The target is a YbaK/aminoacyl-tRNA synthetase-associated domain-containing protein from the TACK group of archaea. Its binding site centres on an exposed strand, flanked by helices and loops, and the binder is a 64-residue miniprotein. Nothing here is measured: all structures and binding effects are computational predictions.

Target sequence: MEMYLDIIKRLEEAGVSYILFYNRDGFETVEKASKYTGYPPENILKTMILKAGEKLIAYIVRGDQRVNLNFISSYLGLKVKLADVKSIKNELGIEVGGLSVLHPNIMRIDRYMSRKCLEVSDVIVGGGDRLHLFKVSIKDLIELTKPTILDDE

Starting binder: FEPGEYVIILRYDGKGNYILTLFDGEPHEMPLTKDVDFEKLDRFASEFSNLPVEDILSFVKKTF

The binder's first strand pairs with the target's, with binder I8, L10 and Y12 forming backbone hydrogen bonds to target Y22, L20 and Y18. Each variant is compared with the current lead, initially this starting design.

If we introduce I9V, we can expect steady binding. Binder I9, on the first strand, rests against target F21, and valine does the same with one carbon fewer. That carbon seems dispensable, but the lead keeps isoleucine.

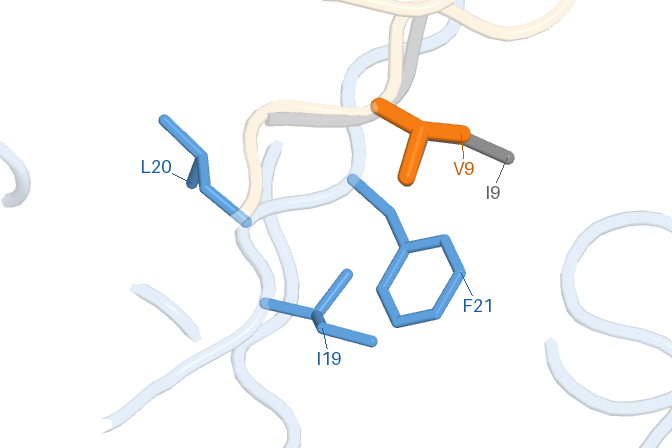
I9V beside target I19, L20 and F21, with the old side chain gray, the new one orange and target residues blue. In every panel, a dashed line is a polar contact in that particular model; the text goes by what most predictions agree on, which may be fewer bonds.

If Y6F is engineered into this binder, the target is predicted to find it a tighter partner. The tyrosine, in the loop before the first strand, only grazes target Y22 and N23, whereas phenylalanine lies against target R24. Binder G4 also gains a backbone hydrogen bond to R24, and binder L10 settles against target L20. Shedding the hydroxyl may help the ring sit along the arginine. This variant becomes the current lead.

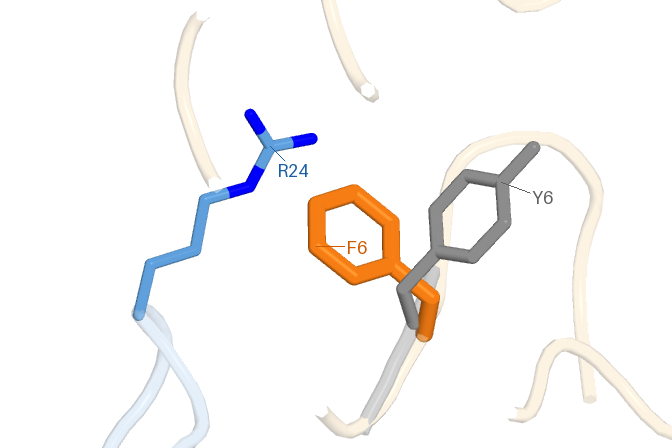
Y6F with target R24.

F38I versus the current lead: a large predicted advantage to the lead. In the binder's first helix, F38 hardly reaches target Y4, while isoleucine nestles against target Y4, L5 and I8. The binder shifts, making new contacts along this helix and losing its G4 bond to target R24. The added contacts don't explain the result, though a branched side chain replacing a ring may disturb the binder's own packing.

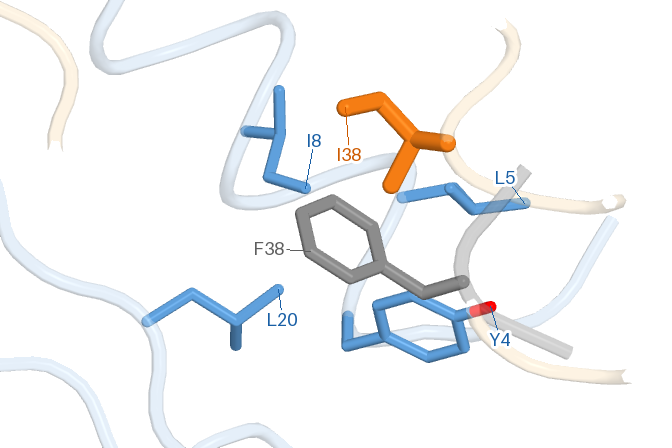
F38I with target Y4, L5, I8 and L20, the old binder overlaid on the new pose.

The modeled complex suggests that I9Q loosens binding. Glutamine still touches target F21 and also reaches target I19, but binder G4 and L10 lose their recently gained side contacts with target R24 and L20. A polar amide may be a poorer match for this greasy patch, at least in this lead.

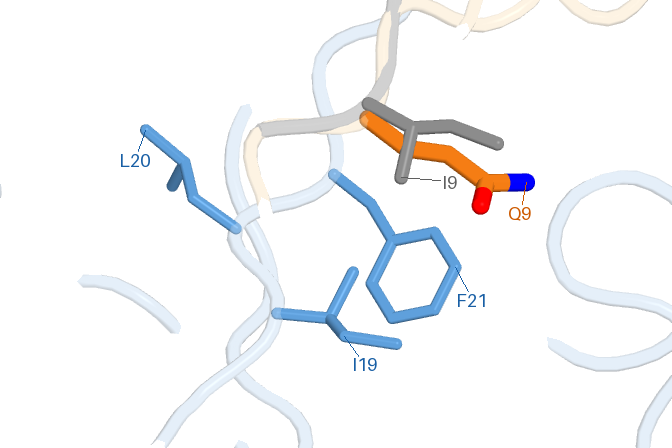
I9Q with target I19, L20 and F21.

With I8M, we can expect looser binding. Methionine preserves both the backbone bond and the packing between this binder strand position and target Y22. Elsewhere, a few contacts form and binder G4 lets go of target R24. The local contacts offer no explanation, but isoleucine generally favors strands and may hold this one steadier.

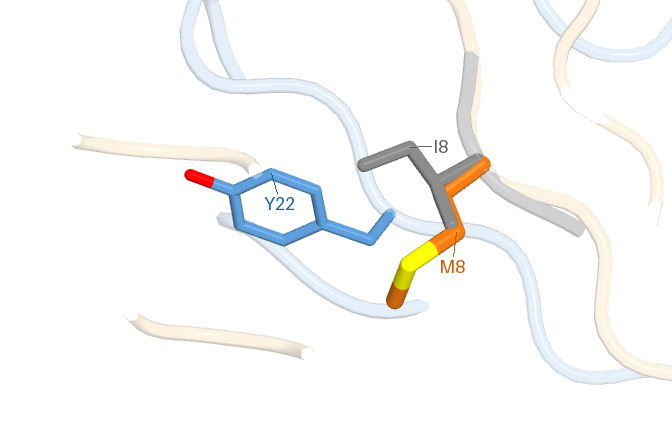
I8M with target Y22.

Given E5D, the target is predicted to find the binder a looser partner. Binder loop residue E5 forms a salt bridge with target K35 and a hydrogen bond with target Y36. Aspartate keeps the bridge but merely leans on Y36, so glutamate's extra length is probably needed to satisfy both.

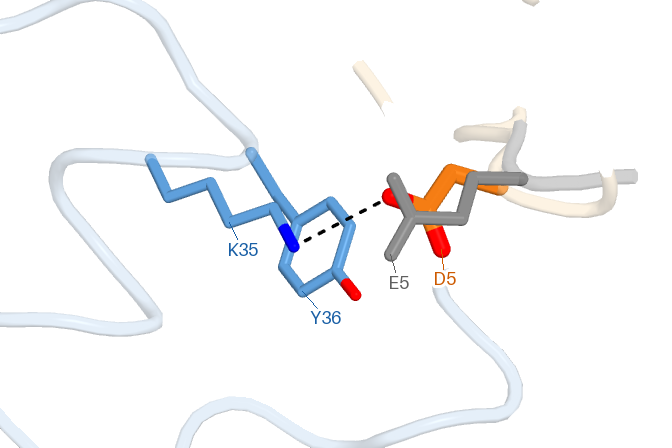
E5D with target K35 and Y36.

Y18F against the current lead: the predicted advantage goes to the lead. Binder Y18, on the second strand, touches target E12 and hydrogen-bonds to it. Phenylalanine only brushes target E12 and Y18, and binder E39 ends up near the like-charged target E2. The missing hydroxyl is the likely cause, since a bare ring offers a carboxylate little.

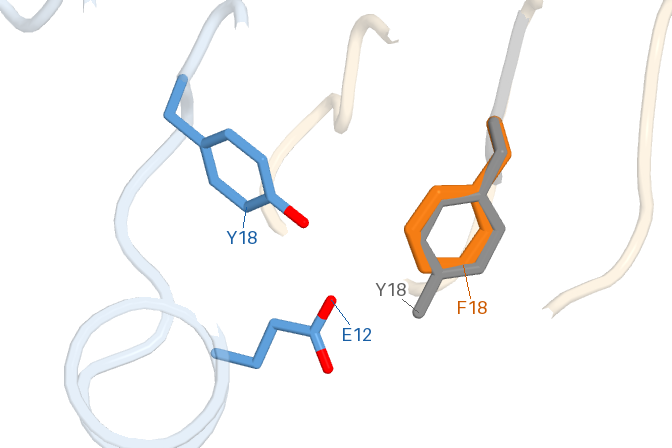
Y18F with target E12 and Y18.

Modeling suggests that D42E tightens binding greatly. Although D42, in the binder's first helix, touches target Y22 in the starting design, it has no stable target contact in the current lead, and neither does its replacement. Instead the pose changes: in the binder's second helix, D55 forms a salt bridge with target R24, and F59 meets target L20 and Y22. The G4 bond to R24 disappears. The benefit appears indirect, perhaps from reseating the helices. This variant takes over as the current lead, carrying Y6F+D42E.

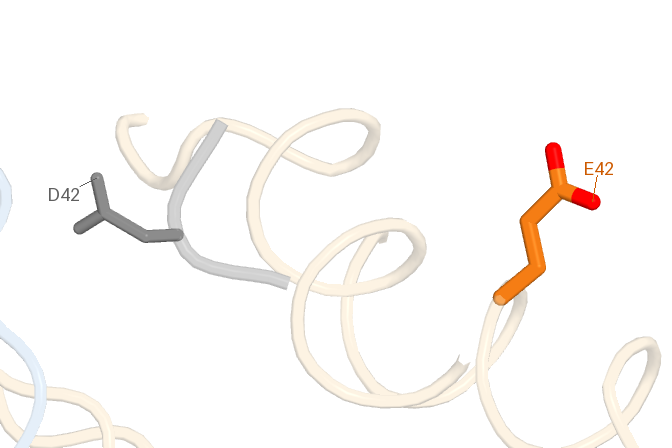
D42E, the old binder overlaid on the new pose, with no target residue close enough to draw.

If we introduce L51E, the prediction is steady binding. Neither side chain makes lasting contact with the target from this binder loop, which plausibly explains why a new charge is tolerated. The edit is not kept.

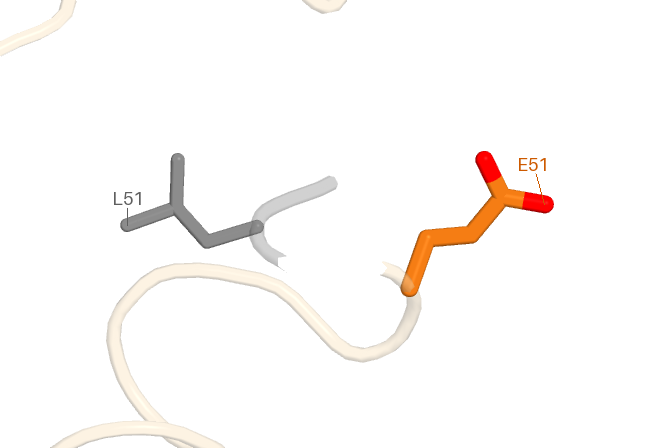
L51E, the old binder overlaid on the new pose, with no target residue near enough to show.

With K62E built in, the target is predicted to find the binder an essentially unchanged partner. Lysine, in the binder's second helix, forms a salt bridge with target E2. Glutamate puts like charges together, but also touches and hydrogen-bonds to target Y4. These effects may cancel, and the lead keeps lysine.

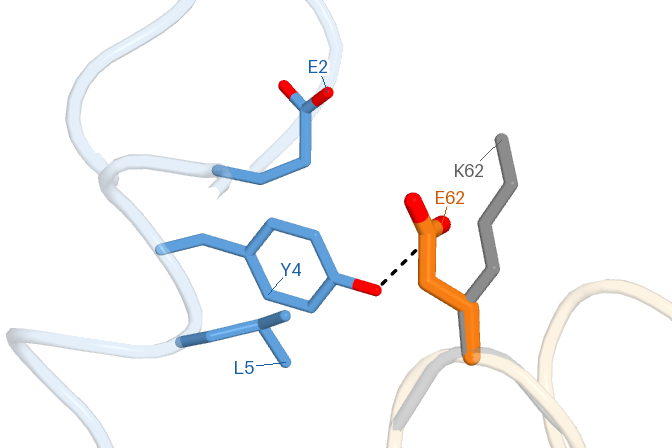
K62E with target E2, Y4 and L5.

L10K versus the current lead: predicted advantage to the lead. Binder L10 bonds through its backbone to target L20 and presses against its side chain. Lysine retains both interactions and adds a salt bridge to target E12 and a hydrogen bond to target Y18, while binder T63 loses its hydrogen bond to target Y4. Burying a charge among hydrophobic neighbors may cost more than the new bonds repay.

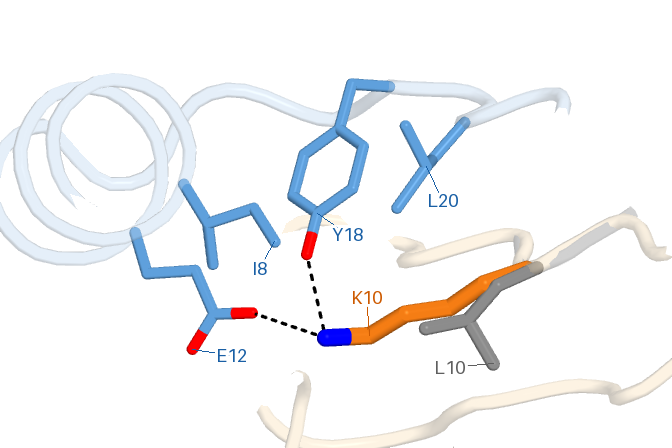
L10K with target I8, E12, Y18 and L20.

The modeled complex suggests that I9Q, now in the lead carrying D42E, leaves binding about the same. Glutamine lies against target F21 as isoleucine does, though binder L10 slips off the target L20 side chain and binder R11 nears the like-charged target K135. The earlier penalty evidently depends on context, and the new pose may be more forgiving. Isoleucine stays.

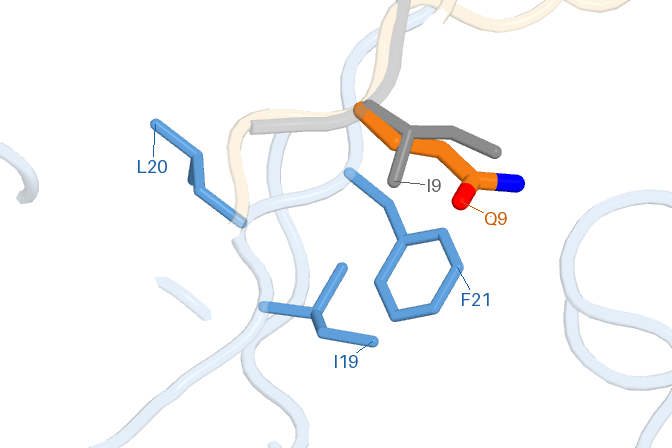
I9Q with target I19, L20 and F21.

If we introduce E42Q, we can expect much looser binding. Unlike glutamate, which has no persistent target contact, glutamine hydrogen-bonds to target Y4 and H132 and touches target Y22. However, the salt bridges from binder K34 to target E12 and binder D55 to target R24 vanish, as does binder F59's contact with target L20. Since both aspartate and glutamine fare worse, the favored pose seems to need glutamate's length and charge together.

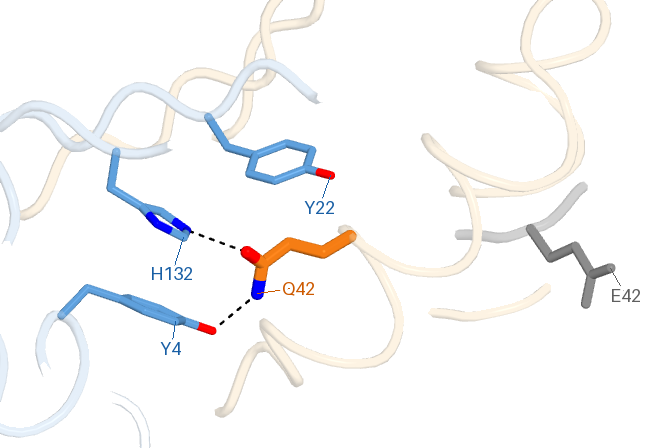
E42Q with target Y4, Y22 and H132, the old binder overlaid on the new pose.

If R11L is engineered in, the target should find the binder much the same partner, by prediction. Arginine and leucine both rest on target I19 from the binder's first strand, suggesting that the carbon chain matters more than the charge. Binder L10 again loses its side-chain contact with target L20, at no apparent cost. The lead is unchanged.

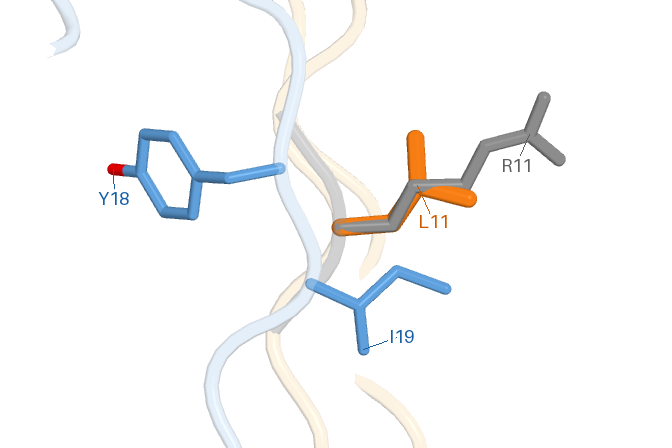
R11L with target Y18 and I19.

A45V against the current lead: a predicted tie. Neither alanine nor valine engages the target steadily from this spot in the binder's first helix, so the added bulk presumably has little to act on. Alanine stays.

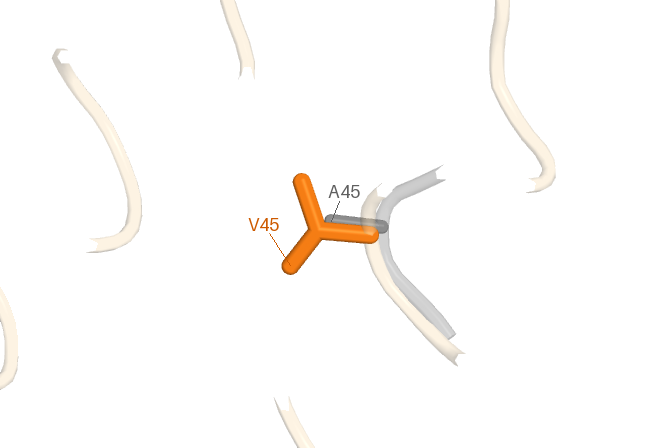
A45V, with no target residue close enough to draw.

The modeled complex suggests that F6Q loosens binding sharply. The binder's ring no longer covers target R24, and glutamine makes a backbone hydrogen bond to target N23 instead. The binder's K34 and D55 salt bridges both break, while its F38 and E39 pick up contacts. Together with the tyrosine result, this suggests that a nonpolar ring here helps anchor the pose.

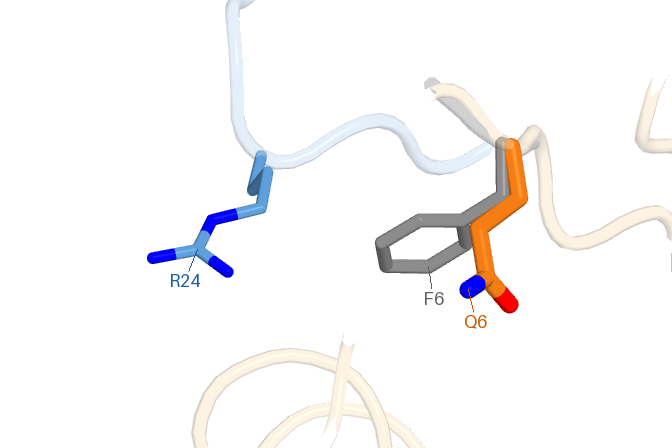
F6Q with target R24.

The best design overall carries Y6F+D42E. It is predicted to bind far better than the start, with a confidently modeled interface.

Final binder: FEPGEFVIILRYDGKGNYILTLFDGEPHEMPLTKDVDFEKLERFASEFSNLPVEDILSFVKKTF

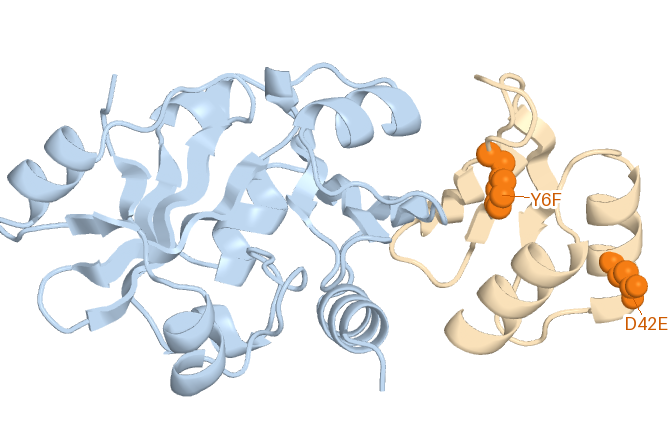
The final complex, with the target pale blue, the binder pale orange and the side chains that differ from the start as orange spheres.

For this target, the predictions favor a paired strand through binder I8, L10 and Y12, with isoleucine over methionine at 8 and leucine over lysine at 10. Around it, they favor phenylalanine at binder position 6 against target R24, glutamate at 5 for target K35 and Y36, and tyrosine at 18 for target E12. Binder F38 and E42 appear to support the pose indirectly, a pose in which binder D55 reaches target R24 and binder F59 covers target L20 and Y22.

Binder positions 9, 11, 45, 51 and 62 tolerate the substitutions tried, although glutamine at 9 is neutral only once E42 is present. The predictions argue against shortening E5, removing the binder's Y18 hydroxyl, replacing the ring at 6 or 38, or neutralizing E42, even when the replacement makes more contacts of its own.